A tryptophan, the only aromatic residue of the site, sits in a loop at one edge of a patch formed by two helices on the hydrolase TatD from Cyanobacteriota. This protein is the target, and the binder is an antibody Fv. All structures and changes in binding described here come from computation, not from measurement.

Target sequence: MVALVDTHVHVNFPELATDLAAVRQRWQAQGVIRLVHSCVTPDEFGTLQAIAERCPEVAIAVGLHPLSTAGFWQAAVGDRIAELAQSDRRVVAIGETGLDFYKATNQEEQIAAFTRQIEIAQALDLPLIVH

Starting design: VH: DVQLQESGPSLVKPSQTLSLTCSVTGDSVSSGIWSWIRKFPGNRLEYMGYVSSRGKTDYNPSLKSRISITRDTSKNQYYLDLNSVTTEDTATYYCANFLLEYWGQGTLVTVSA VL: DIVLTQSPATLSVTPGNSVSLSCRASQSIYDGLHWYQQKSHESPRLLIKYASTRESGIPSRFRGRGRGTRFRLSINSVETEDFGMYFCQQHNTFLLTFGGGTKLEIK

Predicted structure:
């Protein structure tokens, strides 16, 4: 049997909150034996922890998506990402992070957030999940 | 409650290696990022570098050829080695966590012939 | 490296009066500026994190403000226990750097 690892899953919070067993059954039926759920913002971390507690095949990436940086990025957000990544062994990556300048007006903010997440990943010796 | 304590010699001769230990209680060295900072006699503070939960390091470029930060997770300690010291390295040395919220008491190291 | 410039180098004040200390960053550090107090023979004590958030147990007479490149620490009605050194520190970008300090001393 070919084992699959899915490293680029975006969380669908409404479906996961109400139908986790159904969602899990679908990825198990597809042969997925491990997957990494990425945060779009660090506020989603607690939800991903709850999912990983119920589904041992789930690992977590914590980060701030480039499209979620506008008006959100501060140095405190970066430190929170680092703290959350250290708080749980199931965090295997920093992300989803990166740059998305298509129609963006906050390019400097995106670069600052991405640069800081790279520094955190280096400090924690974790890979990045890049947008 | 996290506590950090520096230990090591208070006097080091020029050209020798300065070696210090930080003992950590209330947290695990294996689960955090741990720093060394020093304060010179003119009240100038200098960040020296860190060692991460997985042993990764990054150093102040001004020290990069002379500095080594290591750890021993079985003793819950991490270490500073600074090679080829001069009198310019006379300072109070502190260990601290990554966010610099918890600091050791500090240990004065004098470099003198 | 991000350079933090503190001013003034020394402030002399009579207890009960209020003071303001400045820290200027060489480039934007957003809210990533922190304030420490260090008294003689003690370790630095975190007062204010992220420009304006008081650390737990810090008296309300300490207030921080600023964002970007210009930051201030205010101490309303200075008490005798407040004399000592004050440092700003940035954690927005590695390498972490400190300001040169302001000495608060009795007038």
């Amino acid at each position: 049997m070919v084992a699959l690892v899915d490293t680029h899953v975006h969380v669908n919070f409404p479906e996961l909150a109400t139908d986790l067993a159904a969602v899990r059954q679908r990825w198990q039926a597809q042969g997925v034996i491990r997957l990494v759920h990425s945060c779009v913002t660090p506020d989603e971390f607690g939800t991903l922890q709850a999912i990983a507690e119920r589904c041992p095949e789930v690992a977590i990436a914590v980060g701030l998506h480039p499209l979620s940086t506008a008006g959100f990025w501060q140095a405190a957000v970066g430190d929170r990402i680092a703290e959350l990544a250290q708080s749980d062994r199931r965090v295997v990556a920093i992300g989803e992070t990166g740059l998305d300048f298509y129609k963006a007006t906050n390019q400097e903010e995106q670069i600052a957030a991405f640069t800081r997440q790279i520094e955190i990943a280096q400090a924690l010796d974790l890979p990045l999940i890049v947008h | 409650d996290v506590q950090l304590q520096e230990s090591g010699p208070s006097l080091v001769k020029p050209s020798q290696t300065l070696s210090l230990t930080c003992s950590v209680t209330g947290d695990s060295v294996s689960s955090g990022i741990w720093s060394w900072i020093r304060k010179f006699p003119g009240n100038r503070l200098e960040y020296m570098g860190y060692v991460s939960s997985r042993g990764k390091t990054d150093y102040n470029p001004s020290l990069k050829s002379r500095i080594s930060i290591t750890r021993d997770t079985s003793k819950n300690q991490y270490y500073l080695d600074l090679n080829s010291v001069t009198t310019e390295d006379t300072a109070t040395y502190y260990c601290a966590n990554f966010l610099l919220e918890y600091w050791g008491q500090g240990t004065l190291v004098t470099v003198s012939a | 490296d991000i350079v933090l410039t503190q001013s003034p180098a020394t402030l002399s004040v009579t207890p009960g009066n209020s003071v303001s200390l400045s820290c200027r960053a060489s480039q934007s550090i957003y809210d990533g500026l922190h304030w420490y107090q260090q008294k003689s023979h003690e370790s630095p004590r975190l007062l204010i994190k992220y420009a304006s958030t008081r650390e737990s147990g810090i008296p309300s007479r300490f207030r921080g403000r600023g964002r970007g490149t210009r930051f201030r620490l205010s101490i309303n009605s200075v008490e005798t226990e407040d004399f000592g050194m004050y440092f700003c520190q940035q954690h927005n970008t590695f390498l972490l750097t400190f300001g040169g300090g302001t000495k608060l001393e009795i007038k």

Binder residues are labelled heavy or light, and numbering runs sequentially along each chain rather than following an antibody scheme. At the start, the light chain covers target W73 and nearby A75, D79 and R116, while the heavy chain lies over target E83, Q86 and the stretch from A123 to L126. Each candidate is made from, and compared with, the best design so far, called the template.

The first candidate is heavy Y50M + light D31V + light N92Y. Heavy Y50 rests on target A123, light D31 touches target Q74 and hydrogen-bonds to the A75 backbone, and light N92 grazes target A75, R116 and E119. The candidate scores far below the template and has no reliable pose. Valine cannot keep the aspartate's hydrogen bond, but any of the three replacements could be responsible.

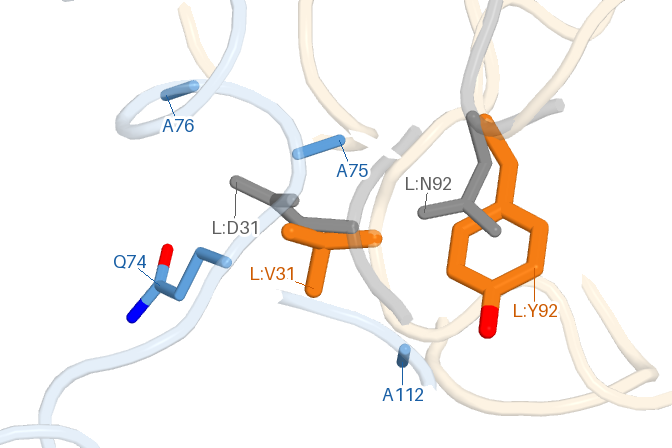
Light N92Y + light D31V, overlaid on the earlier pose near target Q74, A75, A76 and A112, with old side chains gray, new ones orange and target residues blue. In every panel, a dashed line is a polar contact in that particular model; some don't hold up in repeat predictions, and the text doesn't count them.

Next comes heavy I33M + heavy S52P + light Y30R. Heavy I33 lies against target Q86 and L124, heavy S52 hydrogen-bonds to the target A123 backbone, and light Y30 leans on target W73 and A112. The predicted effect is strongly negative, and the binder cannot be placed with confidence. Proline may distort CDR-H2, although its effect is not separated from the others.

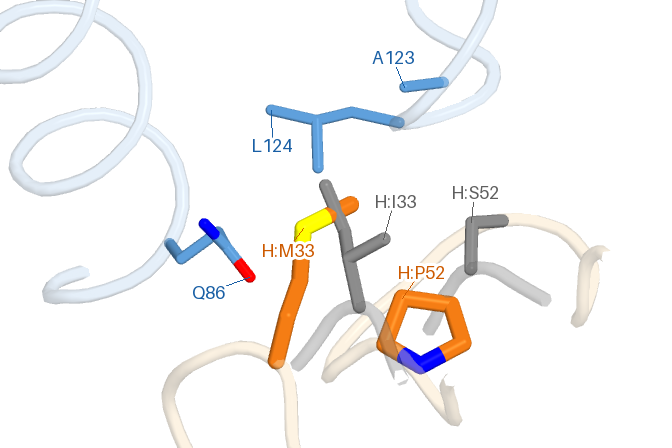
Heavy I33M + heavy S52P beside target Q86, A123 and L124.

Light G32A adds a methyl group to a CDR-L1 glycine that only brushes target A75. This candidate is predicted to bind much more weakly. With no dependable pose, the reason must be inferred: the methyl may lack room, or the loop may need a backbone conformation that favors glycine.

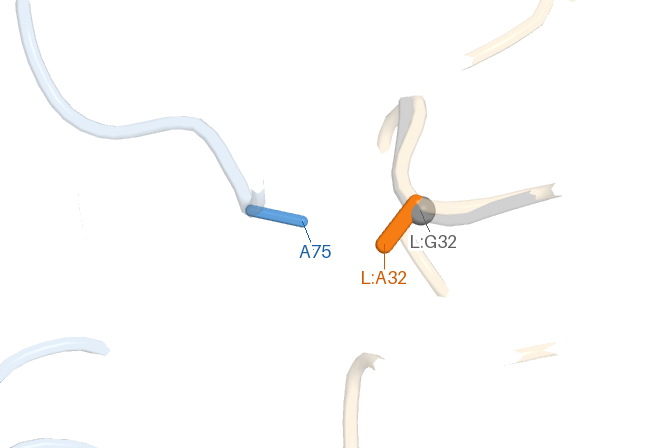
Light G32A, overlaid on the earlier pose near target A75.

Light T53E changes a CDR-L2 threonine that makes no lasting contact with the target. The predicted effect is positive, and light E53 enters the template. The glutamate makes no lasting contact either, so the contacts do not explain the gain.

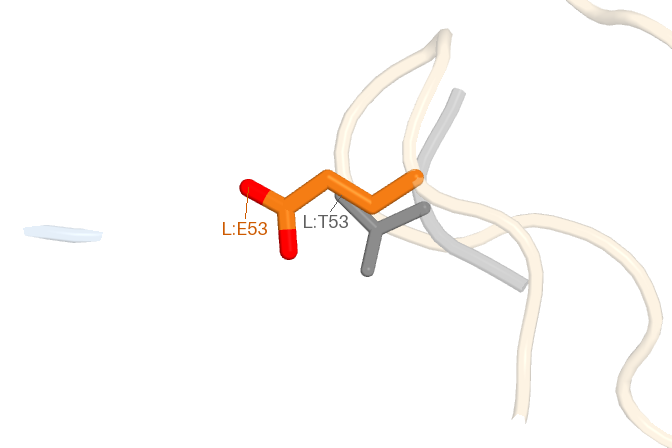
Light T53E, with no target residue close enough to be drawn.

Heavy S53D + light Y30H + light Y50F alters a serine that skims target L124 and two tyrosines. Light Y30 meets target W73 and A112, while light Y50 covers target A75, A76 and D79 and hydrogen-bonds to that aspartate. The combination scores far below the template, without a convincing pose. Phenylalanine lacks the hydroxyl for the bond to target D79, which is one plausible cause among several.

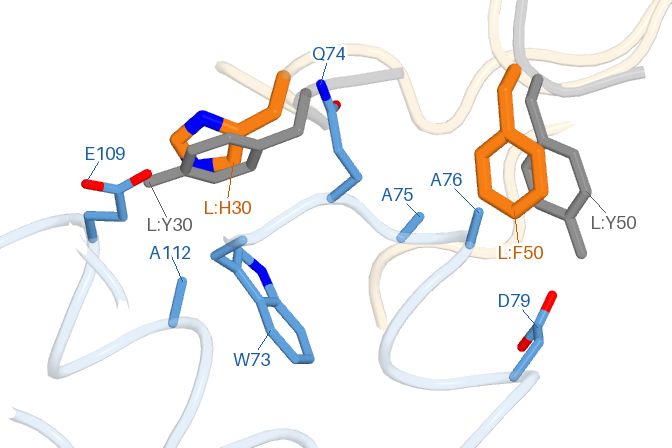
Light Y30H + light Y50F, overlaid on the earlier pose near target W73, A75, A76, D79 and A112.

In heavy G32A + heavy S52T + light Y50T, the original glycine grazes target Q86, the serine bonds to the target A123 backbone, and the tyrosine spans target A75, A76 and D79. Binding is predicted to be much weaker, and no trustworthy pose emerges. Threonine has a hydroxyl but probably cannot match the reach of tyrosine. The heavy replacements may also contribute.

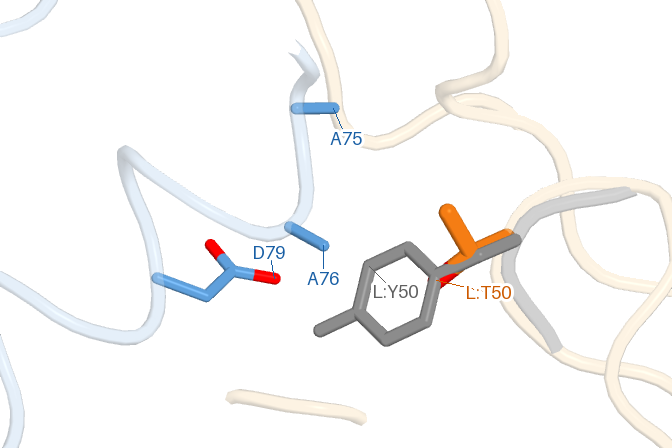
Light Y50T, overlaid on the earlier pose near target A75, A76 and D79.

The candidate light I29M + light Y30V + light Y50F replaces an isoleucine at the fringe of target A75, the ring against target W73 and A112, and the tyrosine bonded to target D79. Its predicted effect is strongly negative, leaving the pose uncertain. Loss of the light Y50 hydroxyl is again a suspect, though again it is not tested alone.

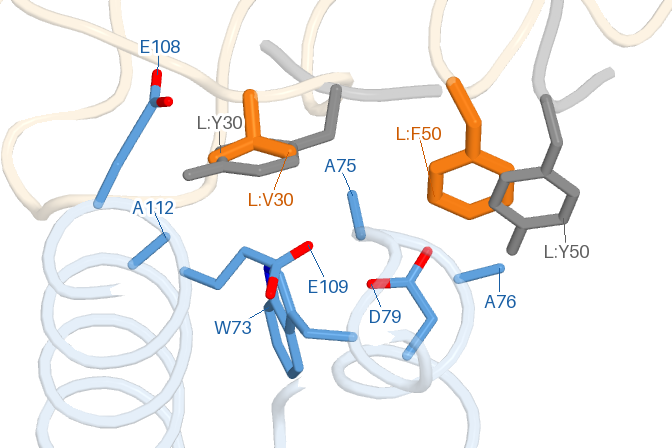
Light Y30V + light Y50F among target W73, A75, A76, D79 and A112.

Heavy S52A + light Y30D + light N92Q changes the serine bonded to the target A123 backbone, the tyrosine on target W73 and A112, and an asparagine that now rests on target A75. This candidate scores above the template, and all three replacements are carried forward.

Heavy A52 and light D30 make only glancing contact, whereas light Q92 stays against target A75 and uses its backbone to hydrogen-bond to target R116. Neighbors adjust too. Heavy Y50 trades packing on target A123 for a hydrogen bond to its backbone, the heavy S53 backbone bonds to target Q86, and heavy R54 bonds to the target A85 backbone. Light D31 loses its packing against target Q74. The interface may have settled into a better polar fit, but no single replacement can take the credit.

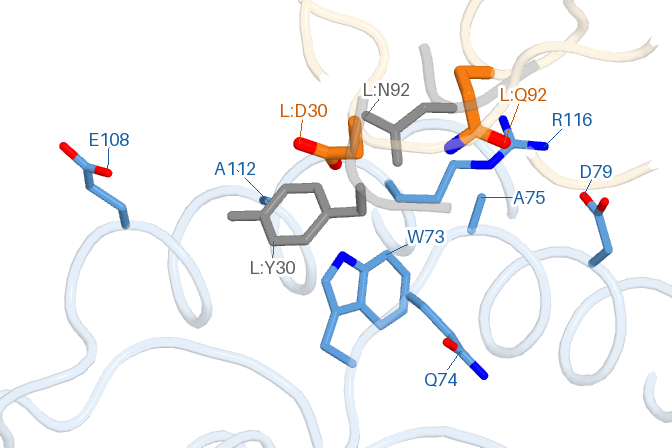
Light Y30D + light N92Q near target W73, A75, A112 and R116.

Light G32A is now made in the new template, where the glycine still just touches target A75. Once more the predicted effect is large and negative, with no reliable pose. The repetition suggests a need for glycine that persists despite the nearby replacements.

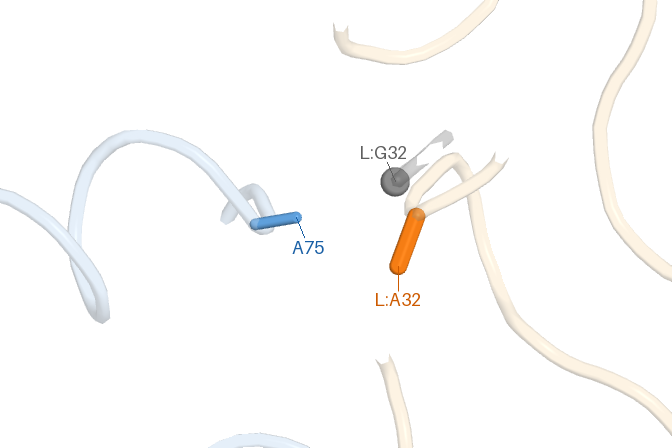
Light G32A beside target A75.

Heavy A52Y puts a large ring in place of an alanine that lightly contacts target Q86 and L124. It scores far below the template, and its placement is unresolved. Tyrosine probably crowds the surface where neighboring CDR-H2 residues form hydrogen bonds. A preference for very small side chains would also fit the earlier candidates containing proline or threonine here.

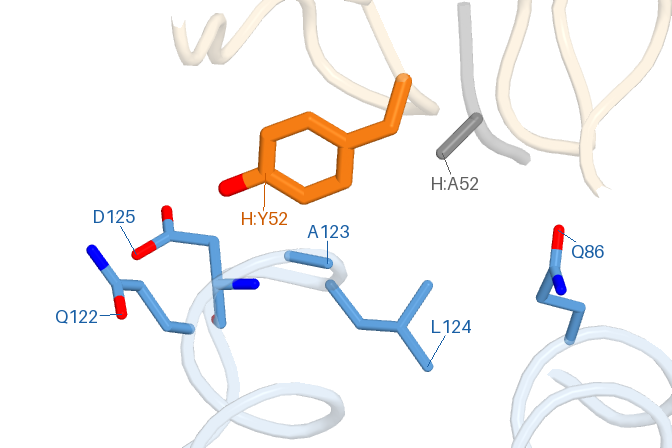
Heavy A52Y near target Q86, Q122, A123, L124 and D125.

Light Y50A removes both the ring lying across target A75, A76 and D79 and the hydroxyl bonded to D79. The candidate is predicted to bind far more weakly and yields no credible pose. This single replacement shows that the tyrosine matters in its own right, probably because it both covers the small alanines of the helix and supplies a partner for the carboxylate.

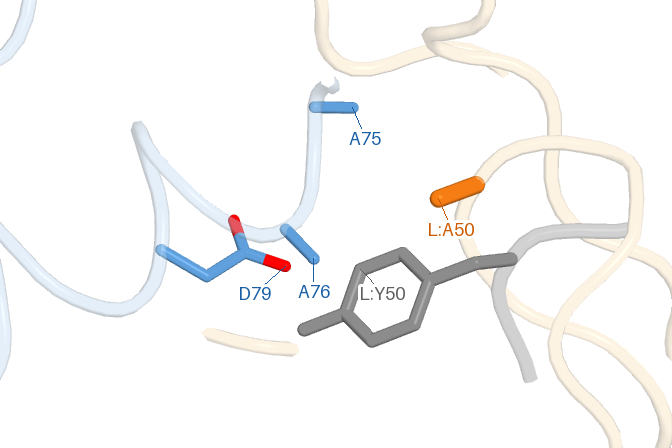
Light Y50A facing target A75, A76 and D79.

Light D31N + light Y50H + light H91N involves three hydrogen-bonding residues. Light D31 bonds to the target A75 backbone, light Y50 and H91 both bond to target D79, and the light H91 backbone bonds to target R116. The result scores far below the template, with no secure pose. All three new side chains are polar, which suggests that polarity is insufficient without suitable length and geometry.

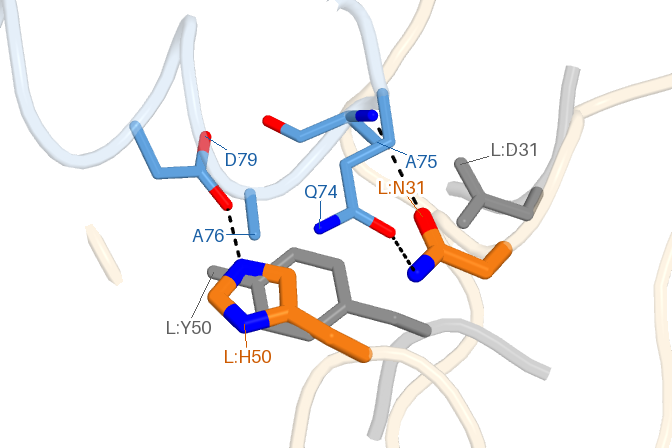
Light Y50H + light D31N near target Q74, A75, A76 and D79.

Light H91R replaces only the CDR-L3 histidine linking target D79 and R116. The candidate is predicted to bind more tightly and becomes the template. Arginine forms a salt bridge with target D79 while keeping the backbone bond to target R116. Its long, positively charged side chain probably complements the carboxylate better than a mostly neutral histidine does. Elsewhere, heavy R54 gains a hydrogen bond to the target R89 backbone, heavy K56 settles against target L124, and heavy F98 against target D79.

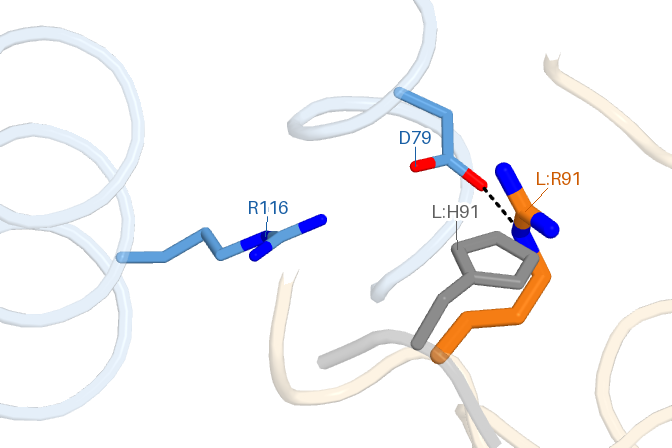
Light H91R with target D79 and R116.

Light D31A removes the carboxylate that hydrogen-bonds to the target A75 backbone. Predicted binding is essentially unchanged, and the template keeps its aspartate. Alanine merely grazes target A75, so the bond appears to add little, perhaps only repaying the cost of taking water away from a charged group.

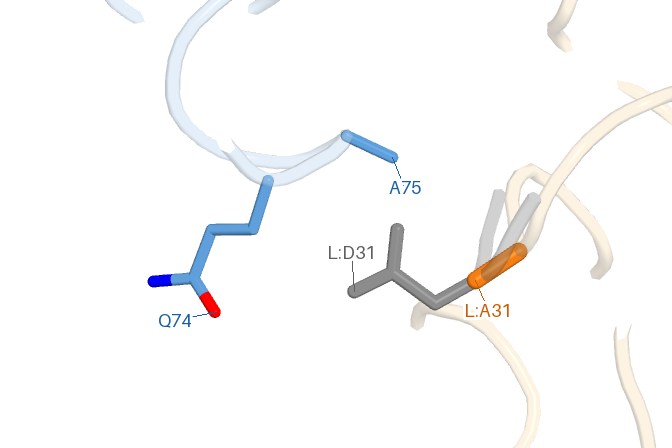
Light D31A beside target Q74 and A75.

Heavy F98I exchanges a CDR-H3 ring lying on target D79, A82 and E83 for a branched aliphatic side chain. The predicted effect is strongly negative. Isoleucine finds no stable contact. Although light D30 gains a hydrogen bond to target W73, heavy G32 loses its backbone bond to target Q86, heavy S53 its packing there, and heavy R54 its bond to target R89. The broad ring seems to help seat the other heavy loops as well as its own.

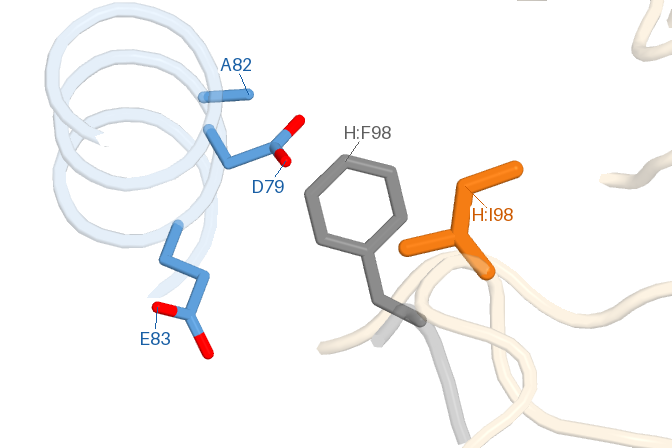
Heavy F98I facing target D79, A82 and E83.

Light T93K lengthens and charges a CDR-L3 residue in slight contact with target R116 and E119. Much weaker binding is predicted, and the pose is undetermined. Lysine could in principle pair with target E119, but its length or repulsion from target R116 may outweigh that attraction.

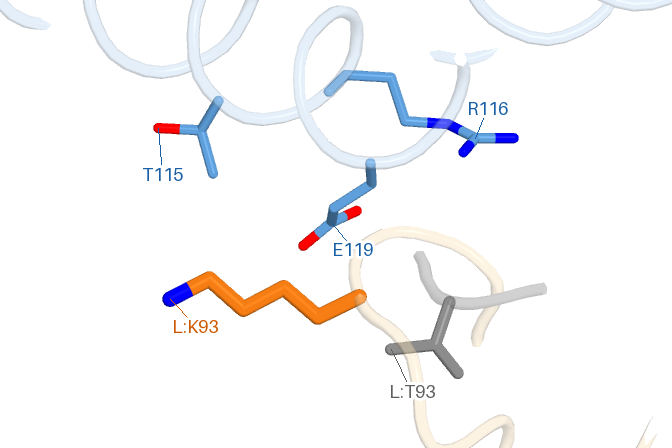
Light T93K near target T115, R116 and E119.

Heavy S31A + heavy G32H + heavy S53T surrounds target Q86. Heavy S31 brushes it and target S87, heavy G32 pairs with it backbone to backbone, and heavy S53 both packs against it and hydrogen-bonds to it. The candidate scores below the template. Alanine and threonine preserve their predecessors' contacts, but histidine loses the backbone bond, and light F94 loses its packing against target L124. The glycine replacement is thus the likeliest cause, though it is not isolated.

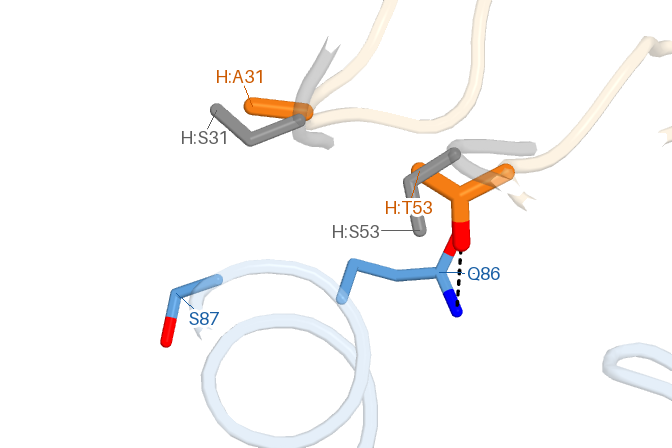
Heavy S53T + heavy S31A beside target Q86 and S87.

The best design overall is heavy S52A + light Y30D + light T53E + light H91R + light N92Q. It scores far above the starting design, and its interface is modelled with confidence.

Final design: VH: DVQLQESGPSLVKPSQTLSLTCSVTGDSVSSGIWSWIRKFPGNRLEYMGYVASRGKTDYNPSLKSRISITRDTSKNQYYLDLNSVTTEDTATYYCANFLLEYWGQGTLVTVSA VL: DIVLTQSPATLSVTPGNSVSLSCRASQSIDDGLHWYQQKSHESPRLLIKYASERESGIPSRFRGRGRGTRFRLSINSVETEDFGMYFCQQRQTFLLTFGGGTKLEIK

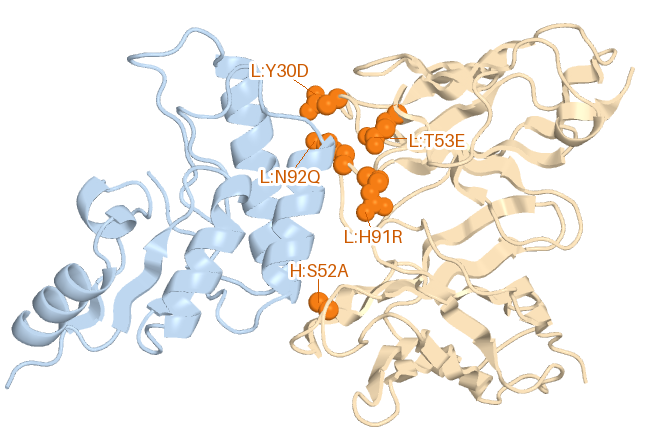
The whole final complex, with the target pale blue, the binder pale orange and side chains that differ from the start as orange spheres.

The predictions favor a binder that surrounds target D79 with tyrosine at light 50, arginine at light 91 and phenylalanine at heavy 98, supported by heavy L99. Target Q86 is held by the heavy G32 backbone, the small polar heavy S53 and the hydrophobic heavy I33, while heavy R54 reaches the target backbone at A85 and in the following loop. On the other helix, the light R91 and Q92 backbones bond to target R116, light F94 covers the surface around target I120, and heavy Y50 and K56 engage the end near target A123. Several of these roles rest on modelled contacts alone.

Small residues are favored at light 32 and heavy 52, and probably at heavy 32. Glutamate is preferred to threonine at light 53 for no evident structural reason, light 31 tolerates alanine, and an aromatic partner for target W73 appears unnecessary. The predictions argue against lysine at light 93, against bulk at the small positions, and against giving up either aromatic ring beside target D79.